The binder covered a patch of the sarcosine oxidase gamma subunit from Alphaproteobacteria where several strands present nonpolar side chains, bordered by loops, charged residues and part of a helix. It was a 65-residue minibinder whose first helix made most of the contacts. All structures and binding effects described here were predicted by computation, and none was measured experimentally.

Target sequence: MAKKHNLPLRGVNSDGASVQVNEVEVGYLVQLAGWGNFADAADKALRSQSLSIPTDYRAPVSRGMMTVWRIAPDRVLVRSDSKLEFASTNDLVALDLSQARVCLTLDGPGTAGLLSRVIALDFDELLFPIGTFVQTSLHHVGVLVERQRRDQLTVIIPTTWARSLTDYLISHLALAV

Starting binder sequence: MTRAEELYVYLLAETAVEATGSGDIEAALDYIYNGGFVFKDDSFDDFEDKYYDQLKEKLEEIAAQ

A model of the two together, with the target as the first chain:
Amino acid sequence: MAKKHNLPLRGVNSDGASVQVNEVEVGYLVQLAGWGNFADAADKALRSQSLSIPTDYRAPVSRGMMTVWRIAPDRVLVRSDSKLEFASTNDLVALDLSQARVCLTLDGPGTAGLLSRVIALDFDELLFPIGTFVQTSLHHVGVLVERQRRDQLTVIIPTTWARSLTDYLISHLALAV
Amino acid sequence: MTRAEELYVYLLAETAVEATGSGDIEAALDYIYNGGFVFKDDSFDDFEDKYYDQLKEKLEEIAAQ
Repeated sequence: MAKKHNLPLRGVNSDGASVQVNEVEVGYLVQLAGWGNFADAADKALRSQSLSIPTDYRAPVSRGMMTVWRIAPDRVLVRSDSKLEFASTNDLVALDLSQARVCLTLDGPGTAGLLSRVIALDFDELLFPIGTFVQTSLHHVGVLVERQRRDQLTVIIPTTWARSLTDYLISHLALAV
Repeated sequence: MTRAEELYVYLLAETAVEATGSGDIEAALDYIYNGGFVFKDDSFDDFEDKYYDQLKEKLEEIAAQ
């Protein structure tokens, strides 16, 4: 059993702005992937769940507790609080990533400052609006980052890198009392 | 191999490179084994016997990107 990180943890940036780091359950997570006719196949599969594929690679489609991210022209990532099953076809397969991803939330006025030091993106709200996401690199690891609120961002991380990336983020904070 | 199986193997290769940081076949197999990512009714030994060469090829292709 992998050692659990000491979360939740509250720290501060060098300017005193606070950040709380939490790990949250990802729930159920499935990647749909396809070949040449992916868009039609995926849209059909998602309609049985009352969802559709996104046309925007920076904004998810959501219904209730279900979220769909378009992560490539032939890939979507589906998150849900209930188990999802997708029938395989010649044009579409599903891979269950529920155990393969960890979800961190970063919350507080120091969050954008922290992330801008470790991710090569502009976290200004005009350039990274609420309700949008990006795929980017955090310490050489591909992650999905979504802005939930002005001061709250979610980072979805491969499970194998979760401990090292969590420790890396914490190393940029001074501990709060 | 069916088209669905080819896509599934490629998707596993993508996930393994992401998880291990490399295109190494032995690291990928270890990751897949620990994650239970084989098709229904196949044992891990059956998966490896069927797909080793294709998995290795896809890992090398992805890691070269």

Each mutant carried one swap and was compared with the best design so far, initially the starting binder.

## Mutant 1: L12S

The binder's L12, in the first helix, rested against target L95. With serine in its place, the design ranked far worse. No reliable binding arrangement emerged, probably because a small polar side chain could not cover the target leucine.

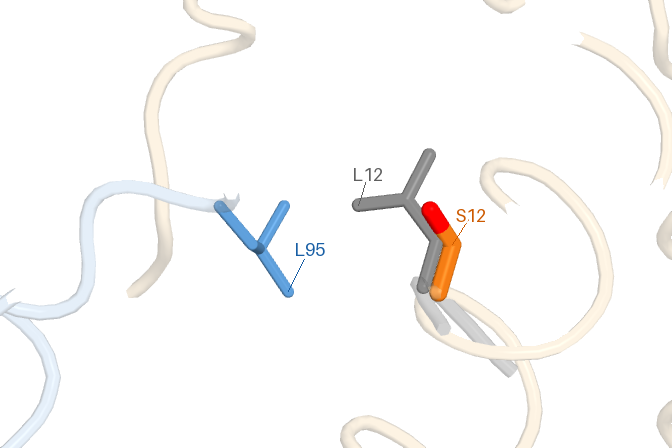
The L12S swap beside target L95, with the old side chain in gray, the new one in orange and the target in blue. Throughout, dashed lines are the polar contacts of just the one model drawn; only those that persist from model to model count as bonds in the text.

## Mutant 2: L7Y

Tyrosine replaced first-helix L7, which lay against target A33, G34, W35 and V93. The swap was predicted to diminish binding. Y7 kept all these partners except V93, while binder R3 lost its contact and hydrogen bond with target N90. The larger ring may have displaced this end of the helix.

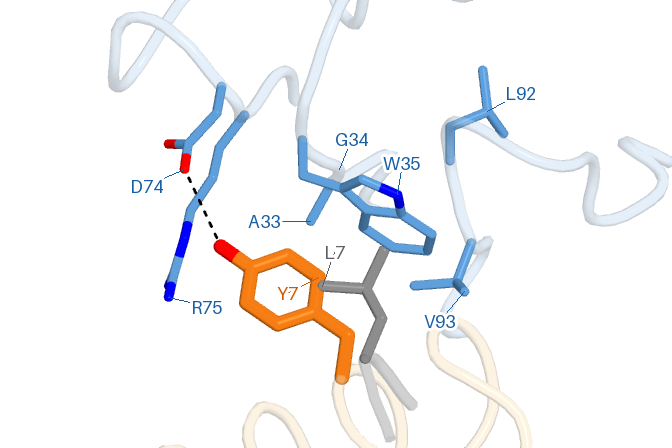
L7Y among target residues including A33, G34, W35 and V93.

## Mutant 3: Y10R

Y10, a first-helix residue that only grazed target R75, became arginine. This mutant ranked worse and could not be placed on the target with confidence. Repulsion between the two arginines was a plausible cause.

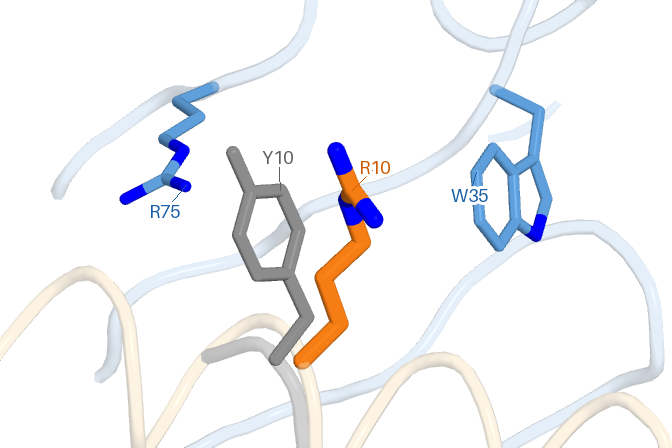
Y10R with target W35 and R75.

## Mutant 4: D49R

This swap reversed the charge of D49, in the third helix, which had no lasting contact with the target. It was predicted to diminish binding greatly, and the binder's placement became uncertain. The contacts did not explain the loss.

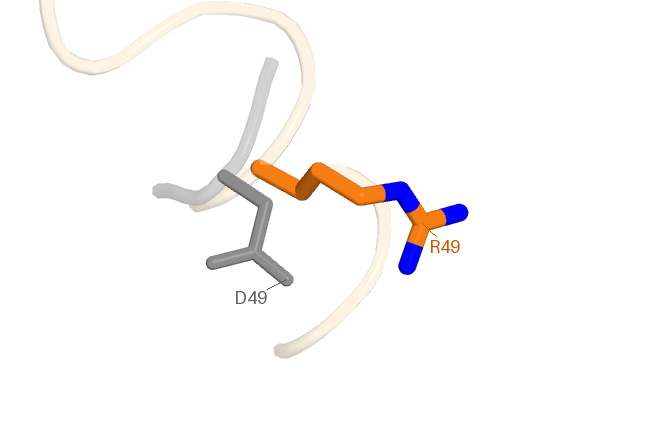
D49R, with the mutant superimposed on the earlier design's pose.

## Mutant 5: E6K

In the first helix, E6 brushed target W35 and was exchanged for lysine. The mutant ranked far better and became the best design so far. K6 packed against W35, suggesting that lysine's hydrocarbon stem and positive tip suited the electron-rich ring better than a carboxylate did.

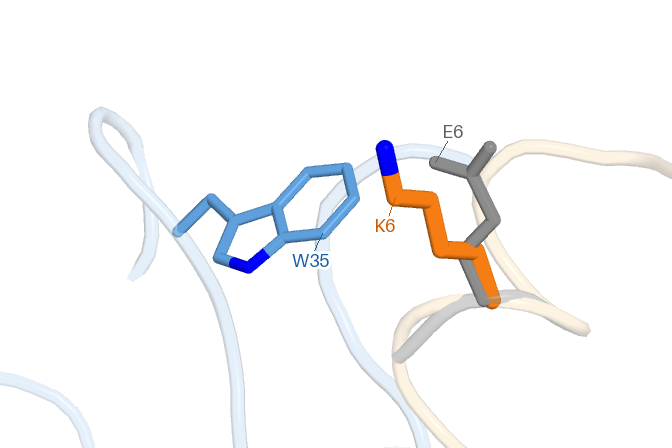
E6K next to target W35.

## Mutant 6: F37K

Lysine replaced F37, a binder loop residue that leaned on target L95. The result ranked far worse than the E6K design. K37 lay against target Q99 instead, and binder L12 also lost touch with L95. The penalty probably came from stripping two nonpolar partners from that leucine at once.

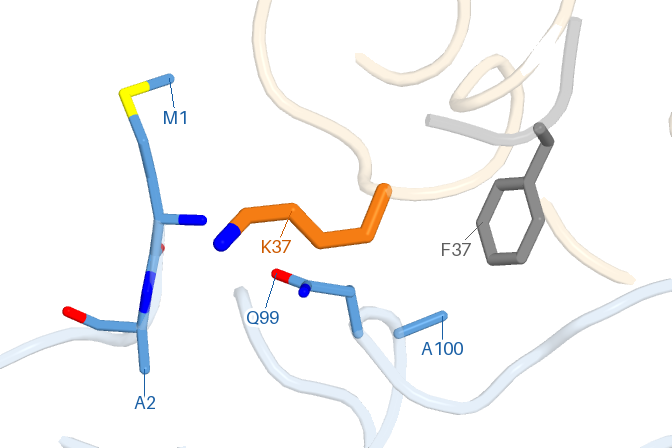
F37K with target M1, A2, Q99 and A100, the old binder superimposed on the new pose.

## Mutant 7: D42M

D42, in a binder loop without a regular target partner, was changed to methionine. The ranking was essentially unchanged. M42 found no partner either, so its nonpolar surface apparently added nothing, and the swap was not kept.

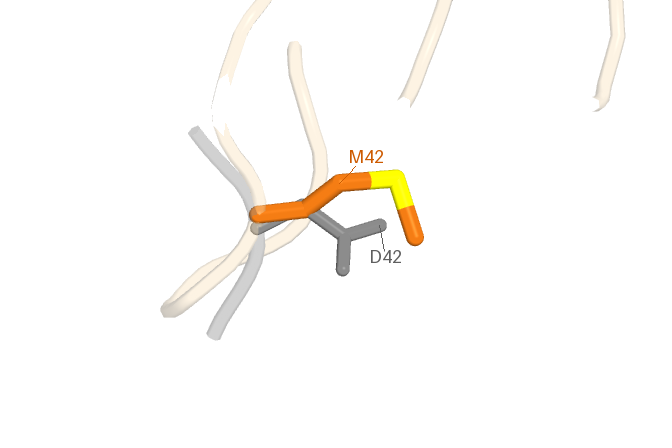
D42M, with no target residue near enough to draw.

## Mutant 8: A63K

Near the end of the third helix, A63 made no persistent target contact and was swapped for lysine. Predicted binding stayed about level, and alanine was retained. K63 also remained off the interface, which likely explained the tolerance.

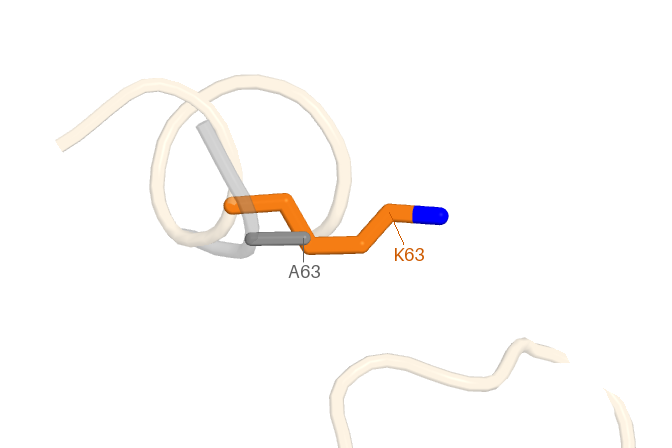
A63K, with no target residue in view.

## Mutant 9: A19G

Glycine replaced first-helix A19, whose backbone formed hydrogen bonds with target T160 and W161. This was predicted to diminish binding. G19 kept only the bond to T160. Glycine's flexibility may have loosened the helical turn that presented the backbone to W161.

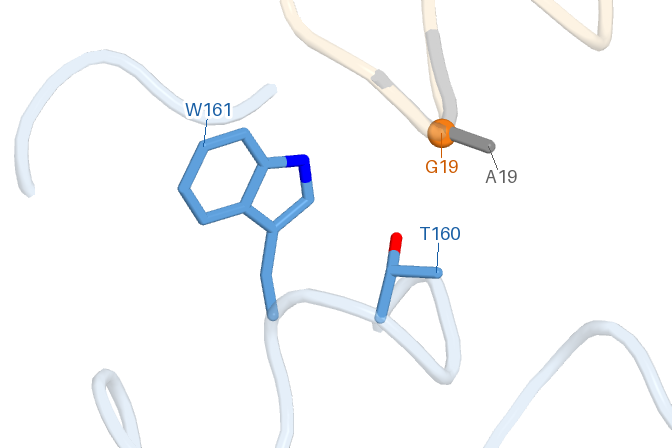
A19G with target T160 and W161.

## Mutant 10: L11Y

Midway along the first helix, L11 nestled against target Q31, A33, R75 and L95. A tyrosine here ranked far worse. The mutant had no well-defined position on the target, perhaps because the site could accommodate neither a bulky ring nor its hydroxyl.

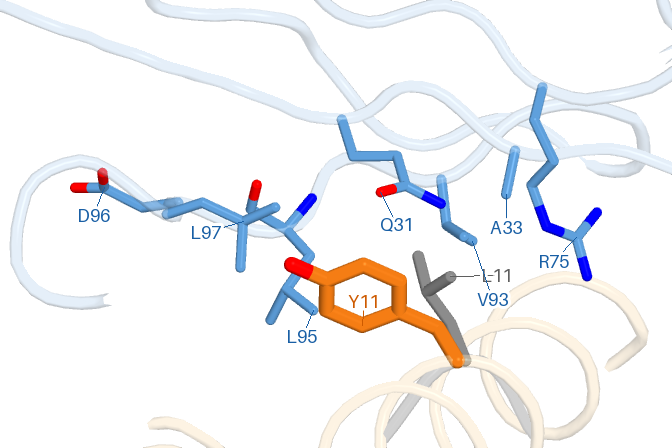
L11Y superimposed on the earlier design's pose, with target residues including Q31, A33, R75 and L95.

## Mutant 11: T20W

T20, late in the first helix and in marginal contact with target W161, became tryptophan. The swap was predicted to diminish binding sharply. W20 did settle against target T160, but its bulk may have been awkward where the binder's backbone approached the target so closely.

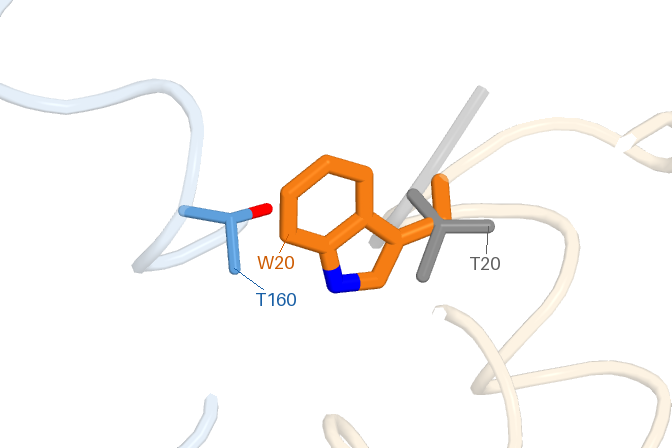
T20W beside target T160.

## Mutant 12: K58S

Serine replaced K58, a third-helix residue with no sustained target contact. The mutant ranked better and became the best design so far, carrying both E6K and K58S. S58 stayed off the interface, but binder Y8 gained packing against target V93, as did binder A19 against target T160. Binder Y10 and T15 drew back from target W35 and L95, respectively. The first helix may have reseated, although the contacts did not reveal how this swap would cause that.

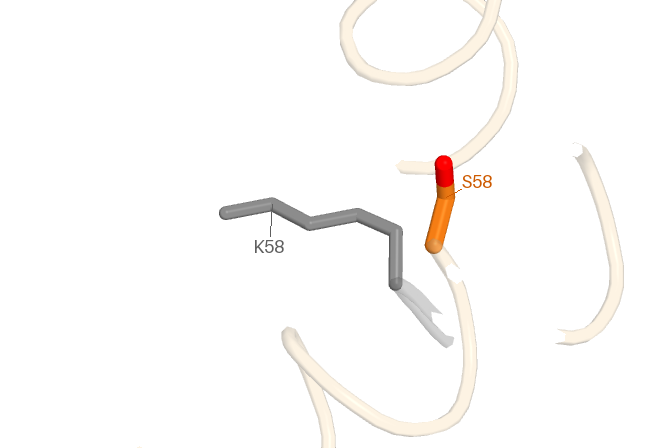
K58S, with no target residue close enough to show.

## Mutant 13: L11Y

The L11Y swap was repeated in the design carrying K58S, where L11 contacted target A33 and L95. It again ranked far worse and gave no dependable model of the complex. The same result in both backgrounds suggested a local problem of size or polarity.

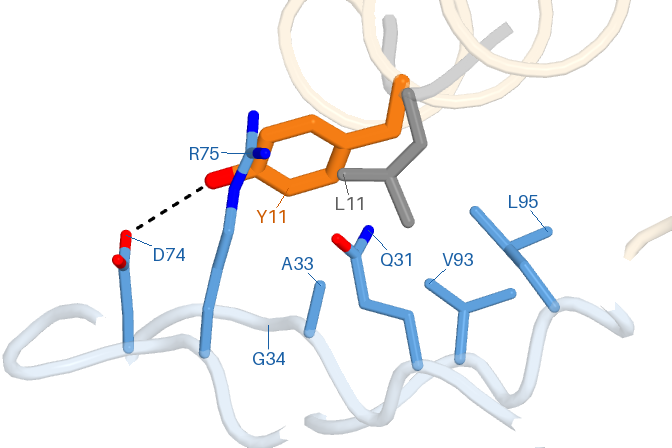
L11Y among target residues including Q31, A33, R75 and L95.

## Mutant 14: G23Y

G23, in the loop after the first helix, had no stable target contact and was replaced with tyrosine. The two designs ranked about equally, so glycine stayed. Y23 did not engage the target, and the loop apparently had room for the ring.

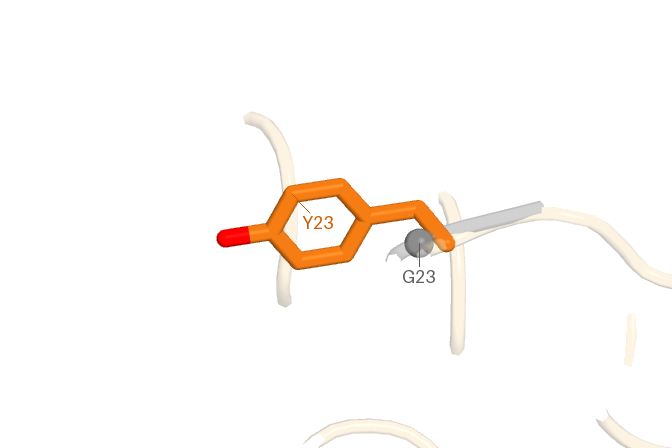
G23Y, with no target residue within drawing range.

## Mutant 15: T15F

First-helix T15 lightly touched target L95, L97, A100 and R101. Swapping it for phenylalanine was predicted to diminish binding greatly. F15 pressed against L95 and L97, and binder F37 gained contacts with L97 and A100. However, binder L7 lost target A33, binder Y8 lost target V93, and the salt bridge from binder E18 to R101 broke. The ring seemed to act as a wedge, gaining local packing at the expense of contacts along the helix.

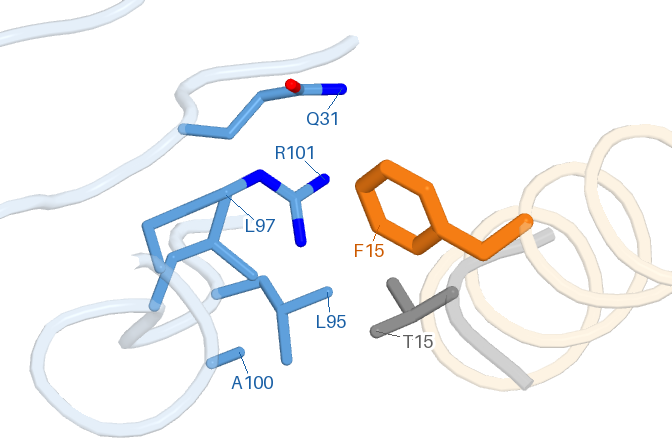
T15F with target Q31, L95, L97, A100 and R101.

## Mutant 16: Y31R

In the binder's second helix, Y31 skimmed target A100 and T160. Its arginine mutant ranked far worse. R31 lay against T160, while binder A19 lost its packing there. The arginine may have disturbed the seating of the first helix, or brought unwelcome positive charge toward target R101.

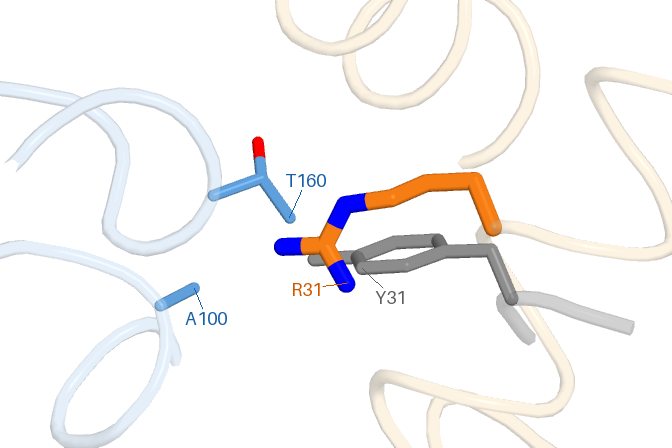
Y31R with target A100 and T160.

## Mutant 17: V38G

Glycine replaced V38, a binder loop residue with no consistent target contact. The swap was predicted to boost binding and joined E6K and K58S in the best design so far. G38 did not engage the target either, so the contacts left the gain unexplained. Extra backbone freedom beside binder F37 was one possible reason.

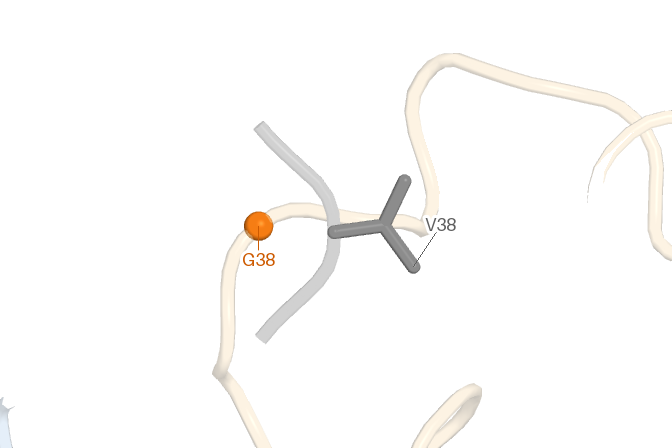
V38G, with no target residue near enough to appear.

## Mutant 18: R3W

Tryptophan replaced R3, which sat early in the first helix, lay against target W35, hydrogen-bonded to the backbone of target N90 and formed a salt bridge with target D91. The mutant ranked worse. W3 held no lasting target contact, probably because it lacked arginine's positive charge and flexible reach.

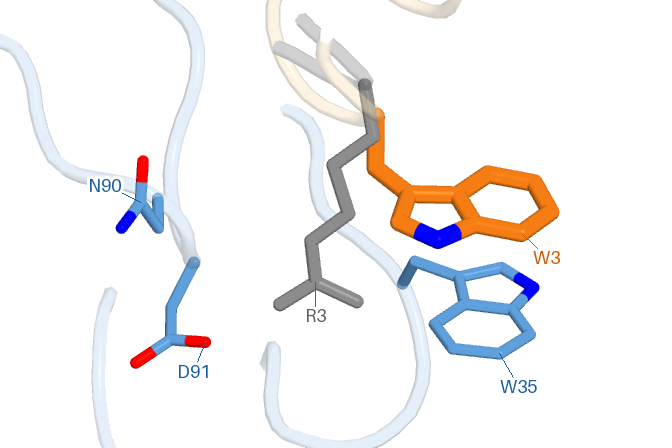
R3W with target W35, N90 and D91.

## The final design and the target's preferences

The best design overall was mutant 17, which combined E6K, K58S and V38G. It ranked far better than the starting binder, and its interface was predicted with confidence.

Final binder sequence: MTRAEKLYVYLLAETAVEATGSGDIEAALDYIYNGGFGFKDDSFDDFEDKYYDQLKESLEEIAAQ

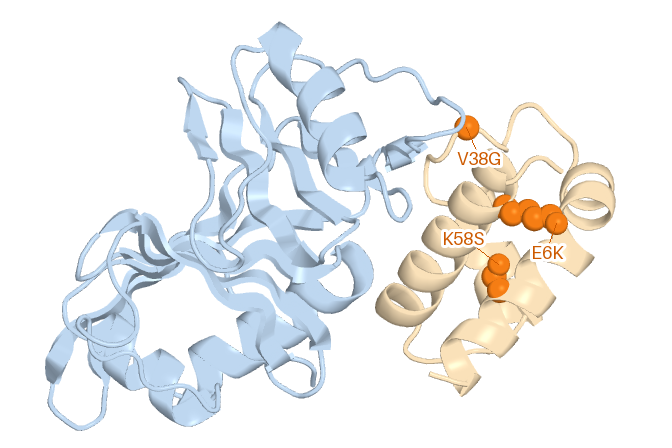
The final complex, with the target in pale blue, the binder in pale orange and the side chains changed from the start as orange spheres.

The predictions favored a helix with a closely fitted nonpolar face. Binder L7, Y8, L11 and L12 covered the target surface around A33, V93 and L95, with the loop's aromatic F37 adding to the cover of L95. Leucine was preferred to tyrosine at binder positions 7 and 11, and nonpolar side chains to the polar ones tried at 12 and 37.

Polar contacts framed this core. Binder R3 paired with target D91, binder E14 and E18 with target R75 and R101, and the backbone of binder A19 with target T160 and W161. Lysine was favored over glutamate at binder position 6, although its packing against target W35 was not among the final design's main contacts. Away from the interface, serine at 58 and glycine at 38 helped and arginine at 49 hurt, all for uncertain reasons.

The predictions argued against bulky rings at binder positions 3, 15 and 20, arginine at 10 and 31, and glycine at 19. Above all, they favored keeping target L95 covered and the first helix seated along its whole length.